A binder for this site has to cover a greasy helical surface while satisfying the polar groups around it. The target, an XRE family transcriptional regulator from Eubacteriales, presents methionine, isoleucine, valine, leucine and tyrosine close to histidines, aspartates and lysines. Burying the first set is generally favorable, but stripping water from the second is costly unless the binder supplies new partners.

Target sequence: MKKAKSTGELTNAIIQTTDIKGYISDNDKEFIHKPFHTILMDIIVEKDLDNKDVIEKSSLNRVYFYHLLSGKRKPSRNKVIQLAFGLGLDLDETQQLLKISRMKELYSKLKRDAIIIYAISNKMSLVEAEILLEEEDAEIICT

Starting nanobody (VHH): EVQLVESGGGLVQAGGSLRLSCVASGINYDDFFIAWYRQPPGNERDWVATIDPETANYADSVKGRFTVSRDNAKNTLYLQMNSLEPEDTATYYCWDVPESIWGQGTLVTVSS

Structure prediction before any mutation:
Amino acid sequence: MKKAKSTGELTNAIIQTTDIKGYISDNDKEFIHKPFHTILMDIIVEKDLDNKDVIEKSSLNRVYFYHLLSGKRKPSRNKVIQLAFGLGLDLDETQQLLKISRMKELYSKLKRDAIIIYAISNKMSLVEAEILLEEEDAEIICT
Amino acid sequence: EVQLVESGGGLVQAGGSLRLSCVASGINYDDFFIAWYRQPPGNERDWVATIDPETANYADSVKGRFTVSRDNAKNTLYLQMNSLEPEDTATYYCWDVPESIWGQGTLVTVSS
Repeated sequence: MKKAKSTGELTNAIIQTTDIKGYISDNDKEFIHKPFHTILMDIIVEKDLDNKDVIEKSSLNRVYFYHLLSGKRKPSRNKVIQLAFGLGLDLDETQQLLKISRMKELYSKLKRDAIIIYAISNKMSLVEAEILLEEEDAEIICT
Repeated sequence: EVQLVESGGGLVQAGGSLRLSCVASGINYDDFFIAWYRQPPGNERDWVATIDPETANYADSVKGRFTVSRDNAKNTLYLQMNSLEPEDTATYYCWDVPESIWGQGTLVTVSS
């Protein structure tokens, strides 16, 4: 497997370069080139998931889910969180999916996000996470 | 039950063209959703293209060279591959997205 540079390494190289055009040319492969719908489909294929199971576990509407895969729709933050449960993502994968979709990462100093972090890290279902959110008077994910 | 059968693979010289077929049964062609993937030897599957009734999308590596199309009368989807390069060597699969069903694949070898 090809070794990827960390974001810290990339940031340091950007800060130190005197030739931004050269940096961009030399590091083209480090930039994100895939749209969200392609990344989502690749996760499903790489994890050998069944789309019917992903839909069920994410509590997403079937038509909406396929519009996400086709690129006709972009998800809201809550929809990305639903996908994290449906895809069985761990915390690191969930935070990456949020970053790629240009959404705020889960932040442990926000009570709602802390509960979601806990649920994902303990491999809870979306339904179990919703119950916990409701018990703590936090905004639910599915509306 | 959805079944997918790919064909049209073979050996071709760099710069050449091939057309792959994916014959689909059990698909409602009014709302079909099919992806083409390829697996280079010893590597993971890479997304190539997606087609549904309204849109087609392509990986950056194949844009302008590959085209997806369909023939509803034959229940067949096509992948037209032009300007082939040795890096296009792979087993090509069609994948029915709604049912998560793969075809058996067809091998494309591009010689330099």

All structures and binding effects here are computed, not measured. Residues are numbered sequentially along each chain, without an antibody numbering scheme.

In the starting model, the binder's Tyr37, Trp95 and Trp102 together cover target Met41, Ile44 and Val45, while binder Phe33 reaches from Met41 to Tyr66, Leu69 and Ser70. CDR2 meets one polar edge at target His37, Ser70 and Lys72, and CDR3 meets another at Asp50, Asn51 and Lys52. This nanobody is the initial working design, the best so far, on which swaps are made and against which they are judged.

## Design 1: T50R/N57L/S100N

Predicted binding is greatly reduced by T50R/N57L/S100N. In the working design, binder Thr50 grazes target Met41, and binder Asn57 rests against His37 while hydrogen bonding to the Ser70 backbone. Binder Ser100 lies against target Asp50 and bonds to the Asn51 backbone. Leucine cannot make the asparagine's bond, and arginine brings bulk and charge near a methionine. Either could hurt, but the variant cannot be placed reliably on the target, so its contacts are unknown.

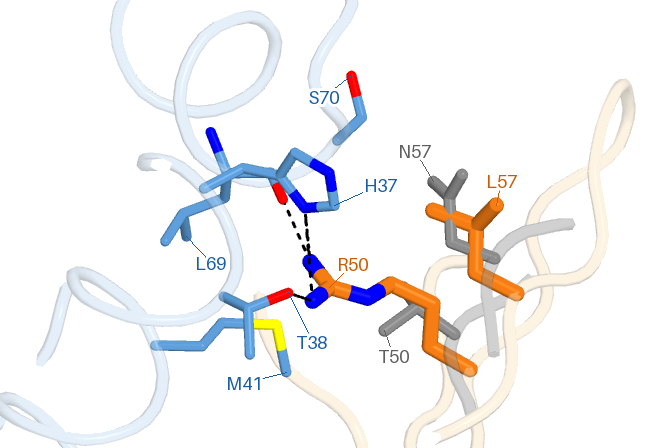
T50R and N57L near target His37, Met41 and Ser70, with old side chains gray, new ones orange and target residues blue. These views use one predicted model apiece and draw its polar contacts as dashes; a bond that most other predictions lack is treated as absent in the text.

## Design 2: T50L/N57V/S100Y

The calculation strongly disfavors T50L/N57V/S100Y and yields no dependable complex. Leucine might suit target Met41, but valine has no polar group for the Ser70 backbone, and tyrosine holds its hydroxyl much farther out than serine does. Lost hydrogen bonds at both edges are a plausible cause.

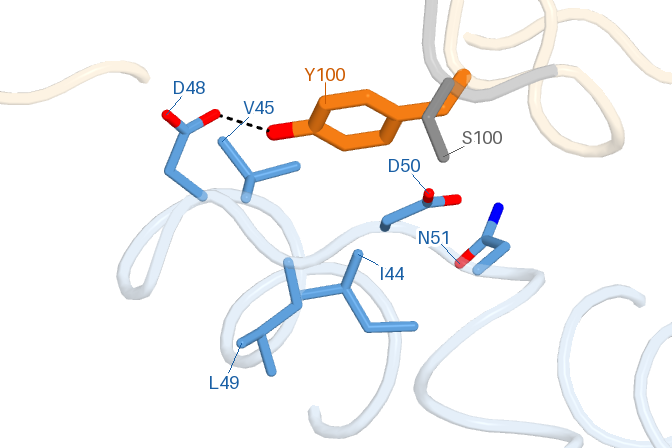
S100Y beside target Ile44, Val45, Asp50 and Asn51.

## Design 3: T50G/N57S/S100K

With T50G/N57S/S100K, predicted affinity is far lower. Lysine could in principle pair with target Asp50, but it replaces the short hydroxyl that reaches the Asn51 backbone, while the other swaps shrink the surface facing Met41 and His37. The binding mode is uncertain, and because these positions have again changed together, their effects cannot be separated.

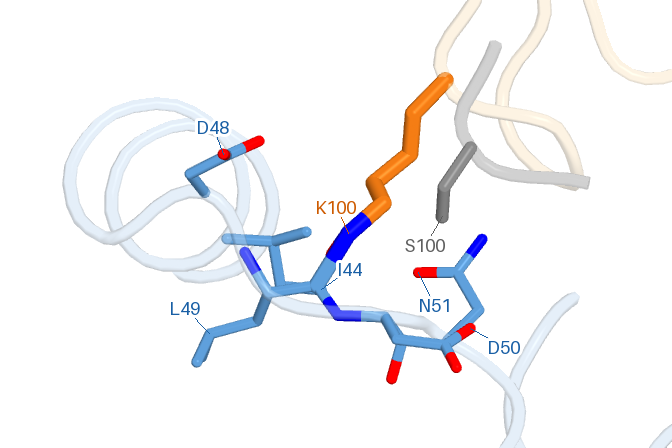
S100K near target Asp48, Asp50 and Asn51.

## Design 4: F33W/N57S

F33W/N57S is predicted to be severely damaging. Binder Phe33, in CDR1, sits among target Met41, Tyr66, Leu69 and Ser70, where a larger indole may not fit. Serine at binder position 57 may also fall short of the Ser70 backbone. There is no trustworthy structure to distinguish these ideas.

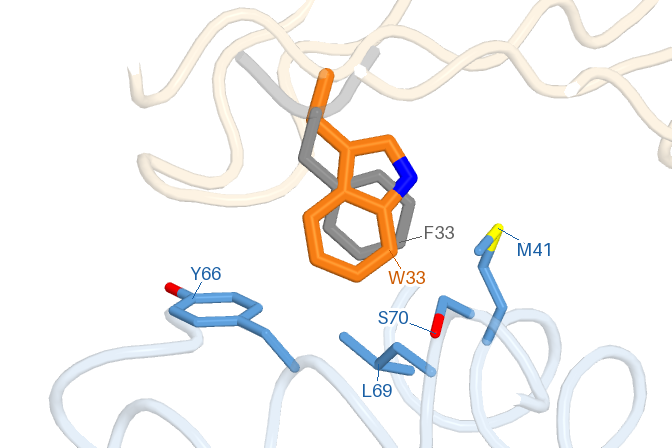
F33W among target Met41, Tyr66, Leu69 and Ser70.

## Design 5: F33Y/T55S

By the score, F33Y/T55S is far inferior, and its placement is unresolved. Binder Thr55 only brushes target Lys72, so suspicion falls more readily on the tyrosine hydroxyl, added in largely nonpolar surroundings. An effect of serine on the shape of CDR2 remains possible.

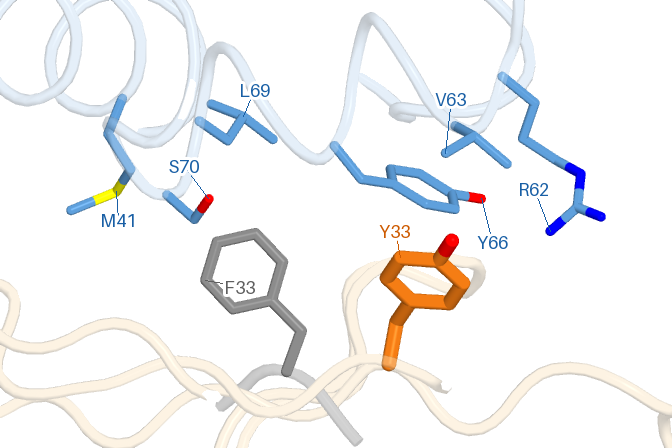
F33Y with target Met41, Tyr66, Leu69 and Ser70.

## Design 6: D52N/E99D

Predicted binding is essentially unchanged by D52N/E99D, and the swaps are not kept. The shorter Asp99 preserves the binder's salt bridge to target Lys52. Neutral Asn52 gives up the bridge to target Lys72 and only skims Ser70. That bridge therefore seems dispensable, perhaps because exposed ion pairs gain little over solvation by water.

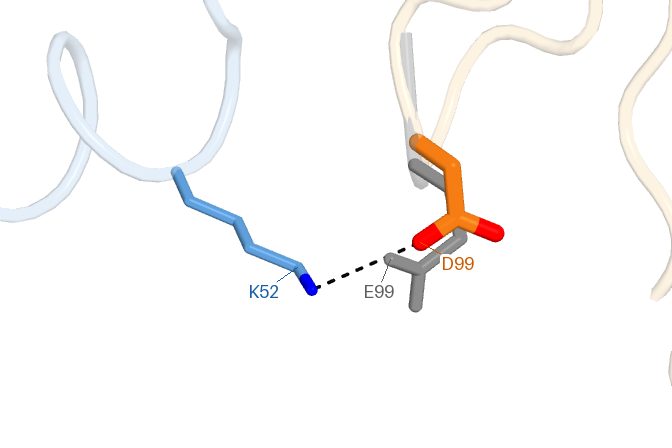
E99D opposite target Lys52.

## Design 7: F32P/T55G/N57D

F32P/T55G/N57D sharply lowers predicted affinity, leaving no credible bound arrangement. Binder Phe32 has no lasting target contact, but proline could distort the backbone next to Phe33. Glycine loosens CDR2, and aspartate lacks the amide with which Asn57 can donate a hydrogen bond to target Ser70. Any of these might contribute.

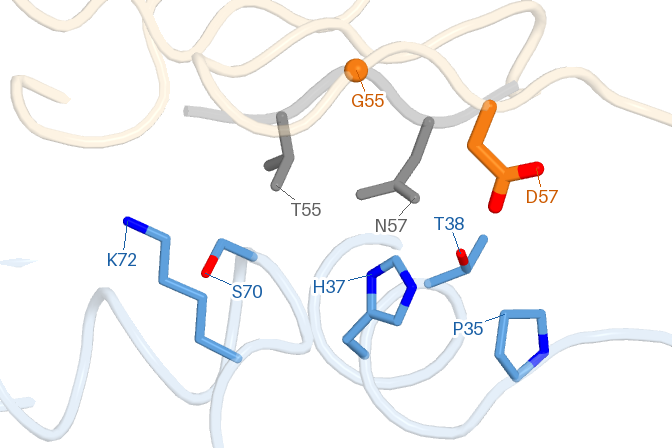
N57D and T55G near target His37, Ser70 and Lys72.

## Design 8: W95L/P98M

The CDR3 swaps W95L/P98M are heavily disfavored by the calculation. Binder Trp95 spans target Met41, Ile44 and Val45, while Pro98 leans on target Tyr66 and hydrogen bonds to it through the backbone. Leucine offers less surface, and methionine releases proline's conformational restraint. Poorer coverage and a looser loop are reasonable guesses, though the new contacts cannot be established.

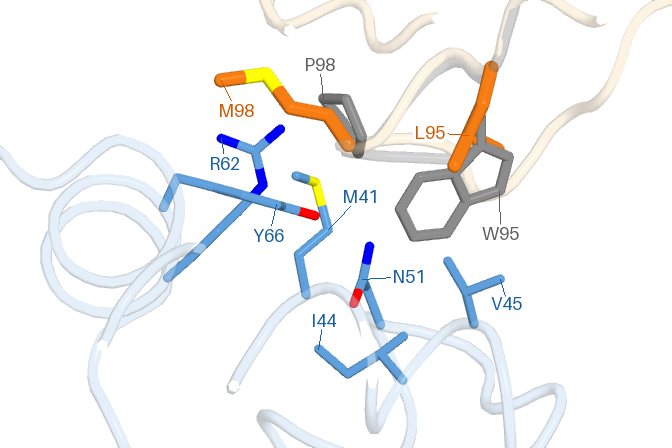
W95L and P98M facing target Met41, Ile44, Val45 and Tyr66.

## Design 9: F33Q/T55Y/N57D

For F33Q/T55Y/N57D, predicted binding is much reduced, and the model settles on no convincing complex. Glutamine puts a flexible polar group where a ring covers target Met41 and Leu69, probably sacrificing hydrophobic burial. Added bulk near target Lys72 and a new charge near His37 complicate that reading.

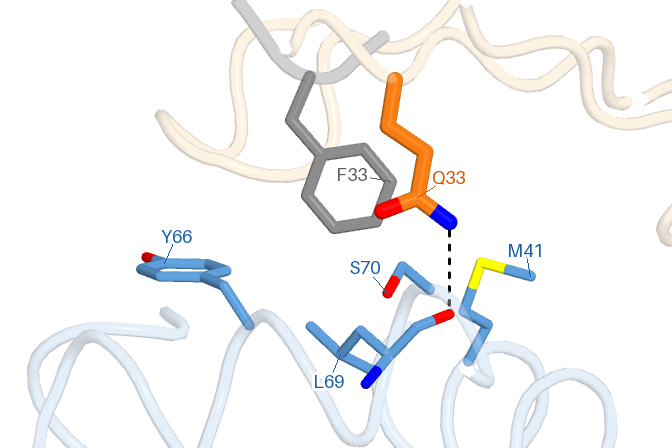
F33Q beside target Met41, Tyr66, Leu69 and Ser70.

## Design 10: D52N/T55G/A56I

Predicted binding is improved by D52N/T55G/A56I, which becomes the working design. Binder Asn52 rests against target Ser70 in place of the old salt bridge to Lys72. Gly55 loses threonine's faint contact with Lys72, and Ile56, like the alanine before it, makes no stable target contact.

Other contacts shift. Binder Glu54 now meets target Ser70, and framework Asp60 hydrogen bonds to target His33. Meanwhile binder Phe33, Tyr37 and Asn57 lose their close packing with target Tyr66, Met41 and His37, respectively. A reshaped CDR2 may be reseating the binder, but no single swap can be credited.

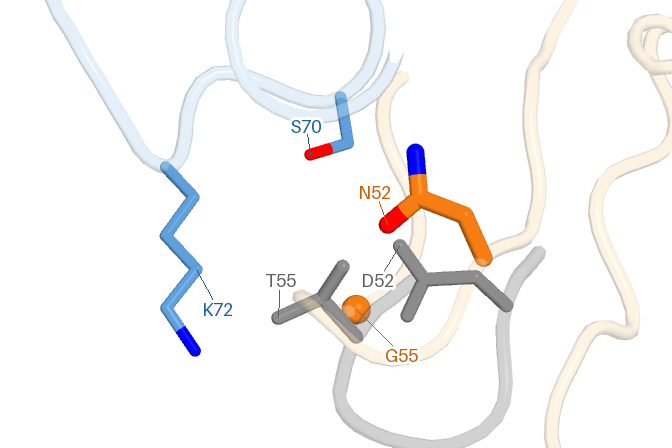
D52N and T55G near target Ser70 and Lys72.

## Design 11: N52D/E54T/N57P

Against the new working design, N52D/E54T/N57P is far inferior by the score and has no reliable bound geometry. Binder Asn52 and Glu54 both lie against target Ser70, with Glu54 also reaching Lys72. The swaps add charge beside that serine and remove a long acidic side chain beside the lysine. Proline, replacing an asparagine that scarcely meets target His37, may also strain CDR2.

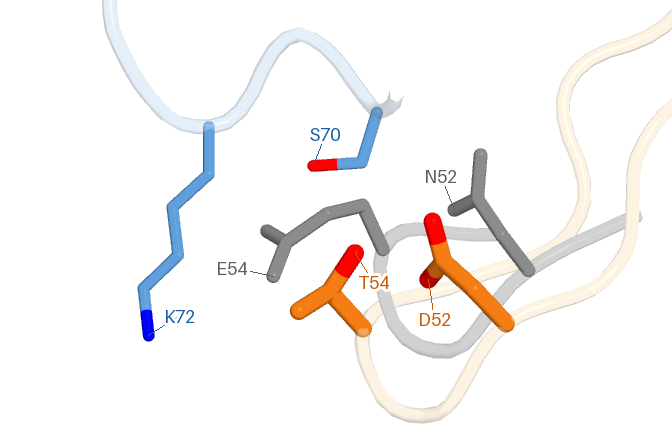
E54T and N52D beside target Ser70 and Lys72.

## Design 12: F32P/N57D/V97I

Predicted affinity is lower with F32P/N57D/V97I. Binder position 32 still makes no lasting contact, Asp57 hydrogen bonds to target His37, and Ile97 keeps valine's backbone bond to target Asn51 while adding contact with Tyr66. Binder Phe33 also regains Tyr66, and Ser100 bonds to the Asn51 backbone again.

However, binder Glu54 leaves target Ser70, and Asp60 loses its bond to target His33. Those losses may outweigh the gains, as might the cost of desolvating the new aspartate.

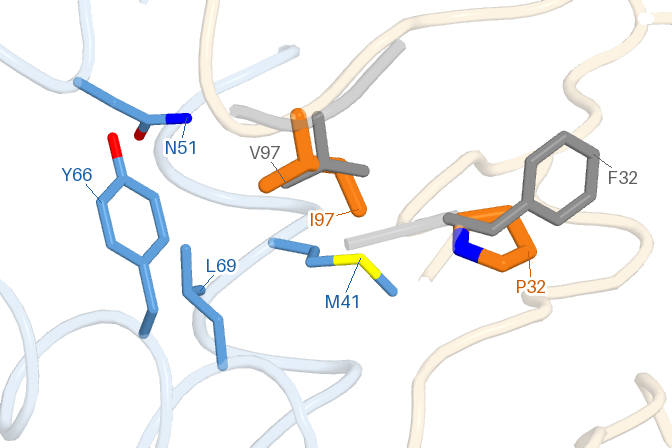
V97I and F32P with target Met41, Asn51, Tyr66 and Leu69.

## Design 13: G55S/I56T

The calculation disfavors G55S/I56T. Neither position steadily touches the target before or after, and binder Asn52 and Ser100 actually gain hydrogen bonds to the backbones of target Ser70 and Asn51. The contacts do not explain the result. Glycine's backbone freedom or isoleucine's nonpolar bulk may help the loop hold a useful shape.

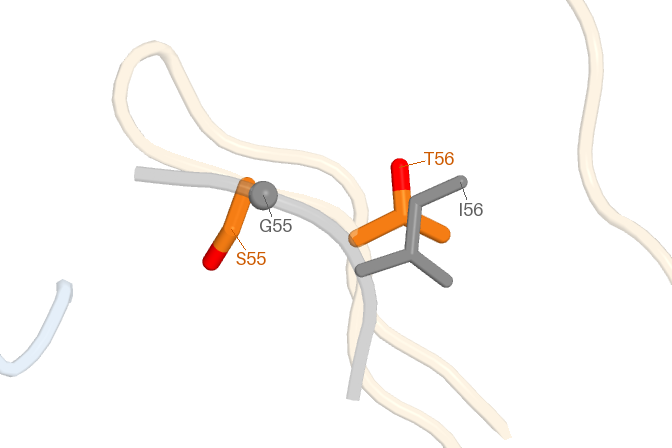
G55S and I56T, with no target residue close enough to be drawn.

## Design 14: N57Y/E99S

N57Y/E99S is predicted to be advantageous, and both swaps join the working design. Binder Tyr57 lies against target His37, which the asparagine only brushed, and an aromatic ring offers a broad surface to an imidazole. Ser99 drops what had become a marginal contact with target Lys52. In addition, binder Asn52 bonds to the target's Ser70 backbone, and Asp60 settles against target His33. The ring contact is an attractive explanation, although the swaps are not tested apart.

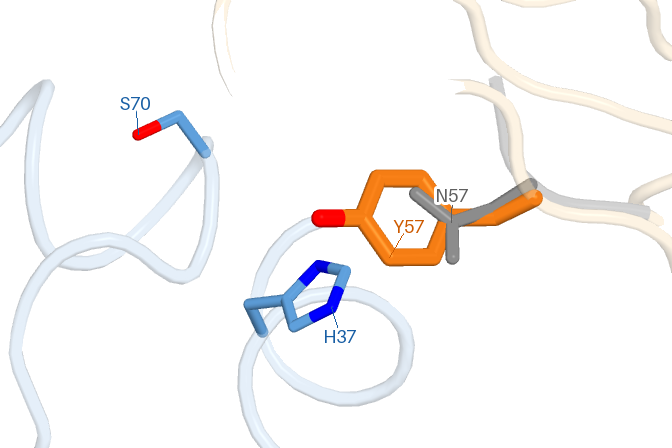
N57Y beside target His37 and Ser70.

## Design 15: N52D/Y57G

Predicted binding is drastically reduced by N52D/Y57G, and the binder can no longer be positioned with confidence. Glycine removes the ring that covers target His37, while aspartate cannot donate the hydrogen bond that binder Asn52 makes to the Ser70 backbone. Both changes plausibly weaken the same edge of the interface.

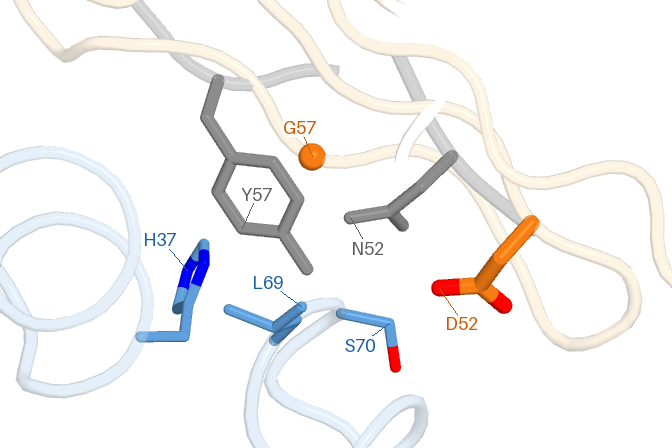
N52D and Y57G near target His37, Leu69 and Ser70.

## What the target asks of a binder

The best design overall is design 14, which carries D52N/T55G/A56I/N57Y/E99S. Its predicted affinity is higher than that of the starting nanobody, and its interface is modelled with moderate confidence.

Final sequence: EVQLVESGGGLVQAGGSLRLSCVASGINYDDFFIAWYRQPPGNERDWVATINPEGIYYADSVKGRFTVSRDNAKNTLYLQMNSLEPEDTATYYCWDVPSSIWGQGTLVTVSS

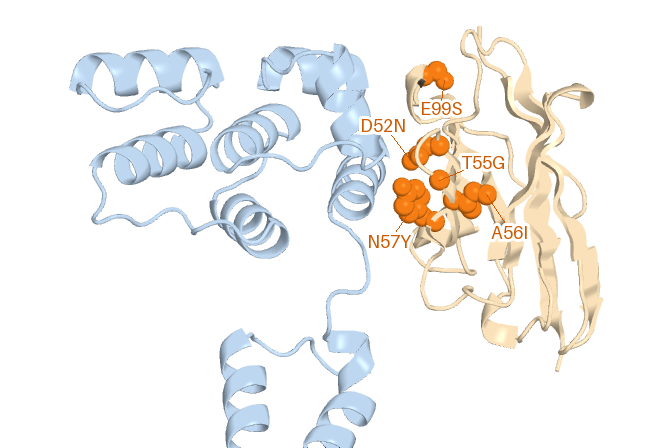
The whole final complex, with the target pale blue, the binder pale orange and side chains that differ from the start as orange spheres.

The predictions favor a largely aromatic center. Binder Trp95 covers target Met41, Ile44 and Val45, assisted by Ala35, Tyr37 and Trp102, and Tyr37 also hydrogen bonds to target Asp42. Binder Phe33 lies on target Leu69 and Ser70, and Trp47 on Lys34 and Thr38. In CDR3, Pro98 holds target Tyr66, while the Val97 backbone and the small, polar Ser100 bond to target Asn51.

Around CDR2, the favored combination is a neutral amide at binder position 52 for target Ser70, glutamate at 54 along Ser70 and Lys72, and an aromatic ring at 57 for His37, with framework Asp60 engaging His33. Binder Gly55 and Ile56 appear to help indirectly. The original salt bridges from binder positions 52 and 99 seem unnecessary.

The predictions disfavor designs that replace binder Phe33, the Trp95 and Pro98 pair, or Thr50 and Ser100, as well as those that restore Asp52 while disrupting its neighbors. Every swap comes with others, so these warnings apply to combinations. Overall, the calculations favor preserving the aromatic center and adjusting the shape and polarity of the loop at its edge.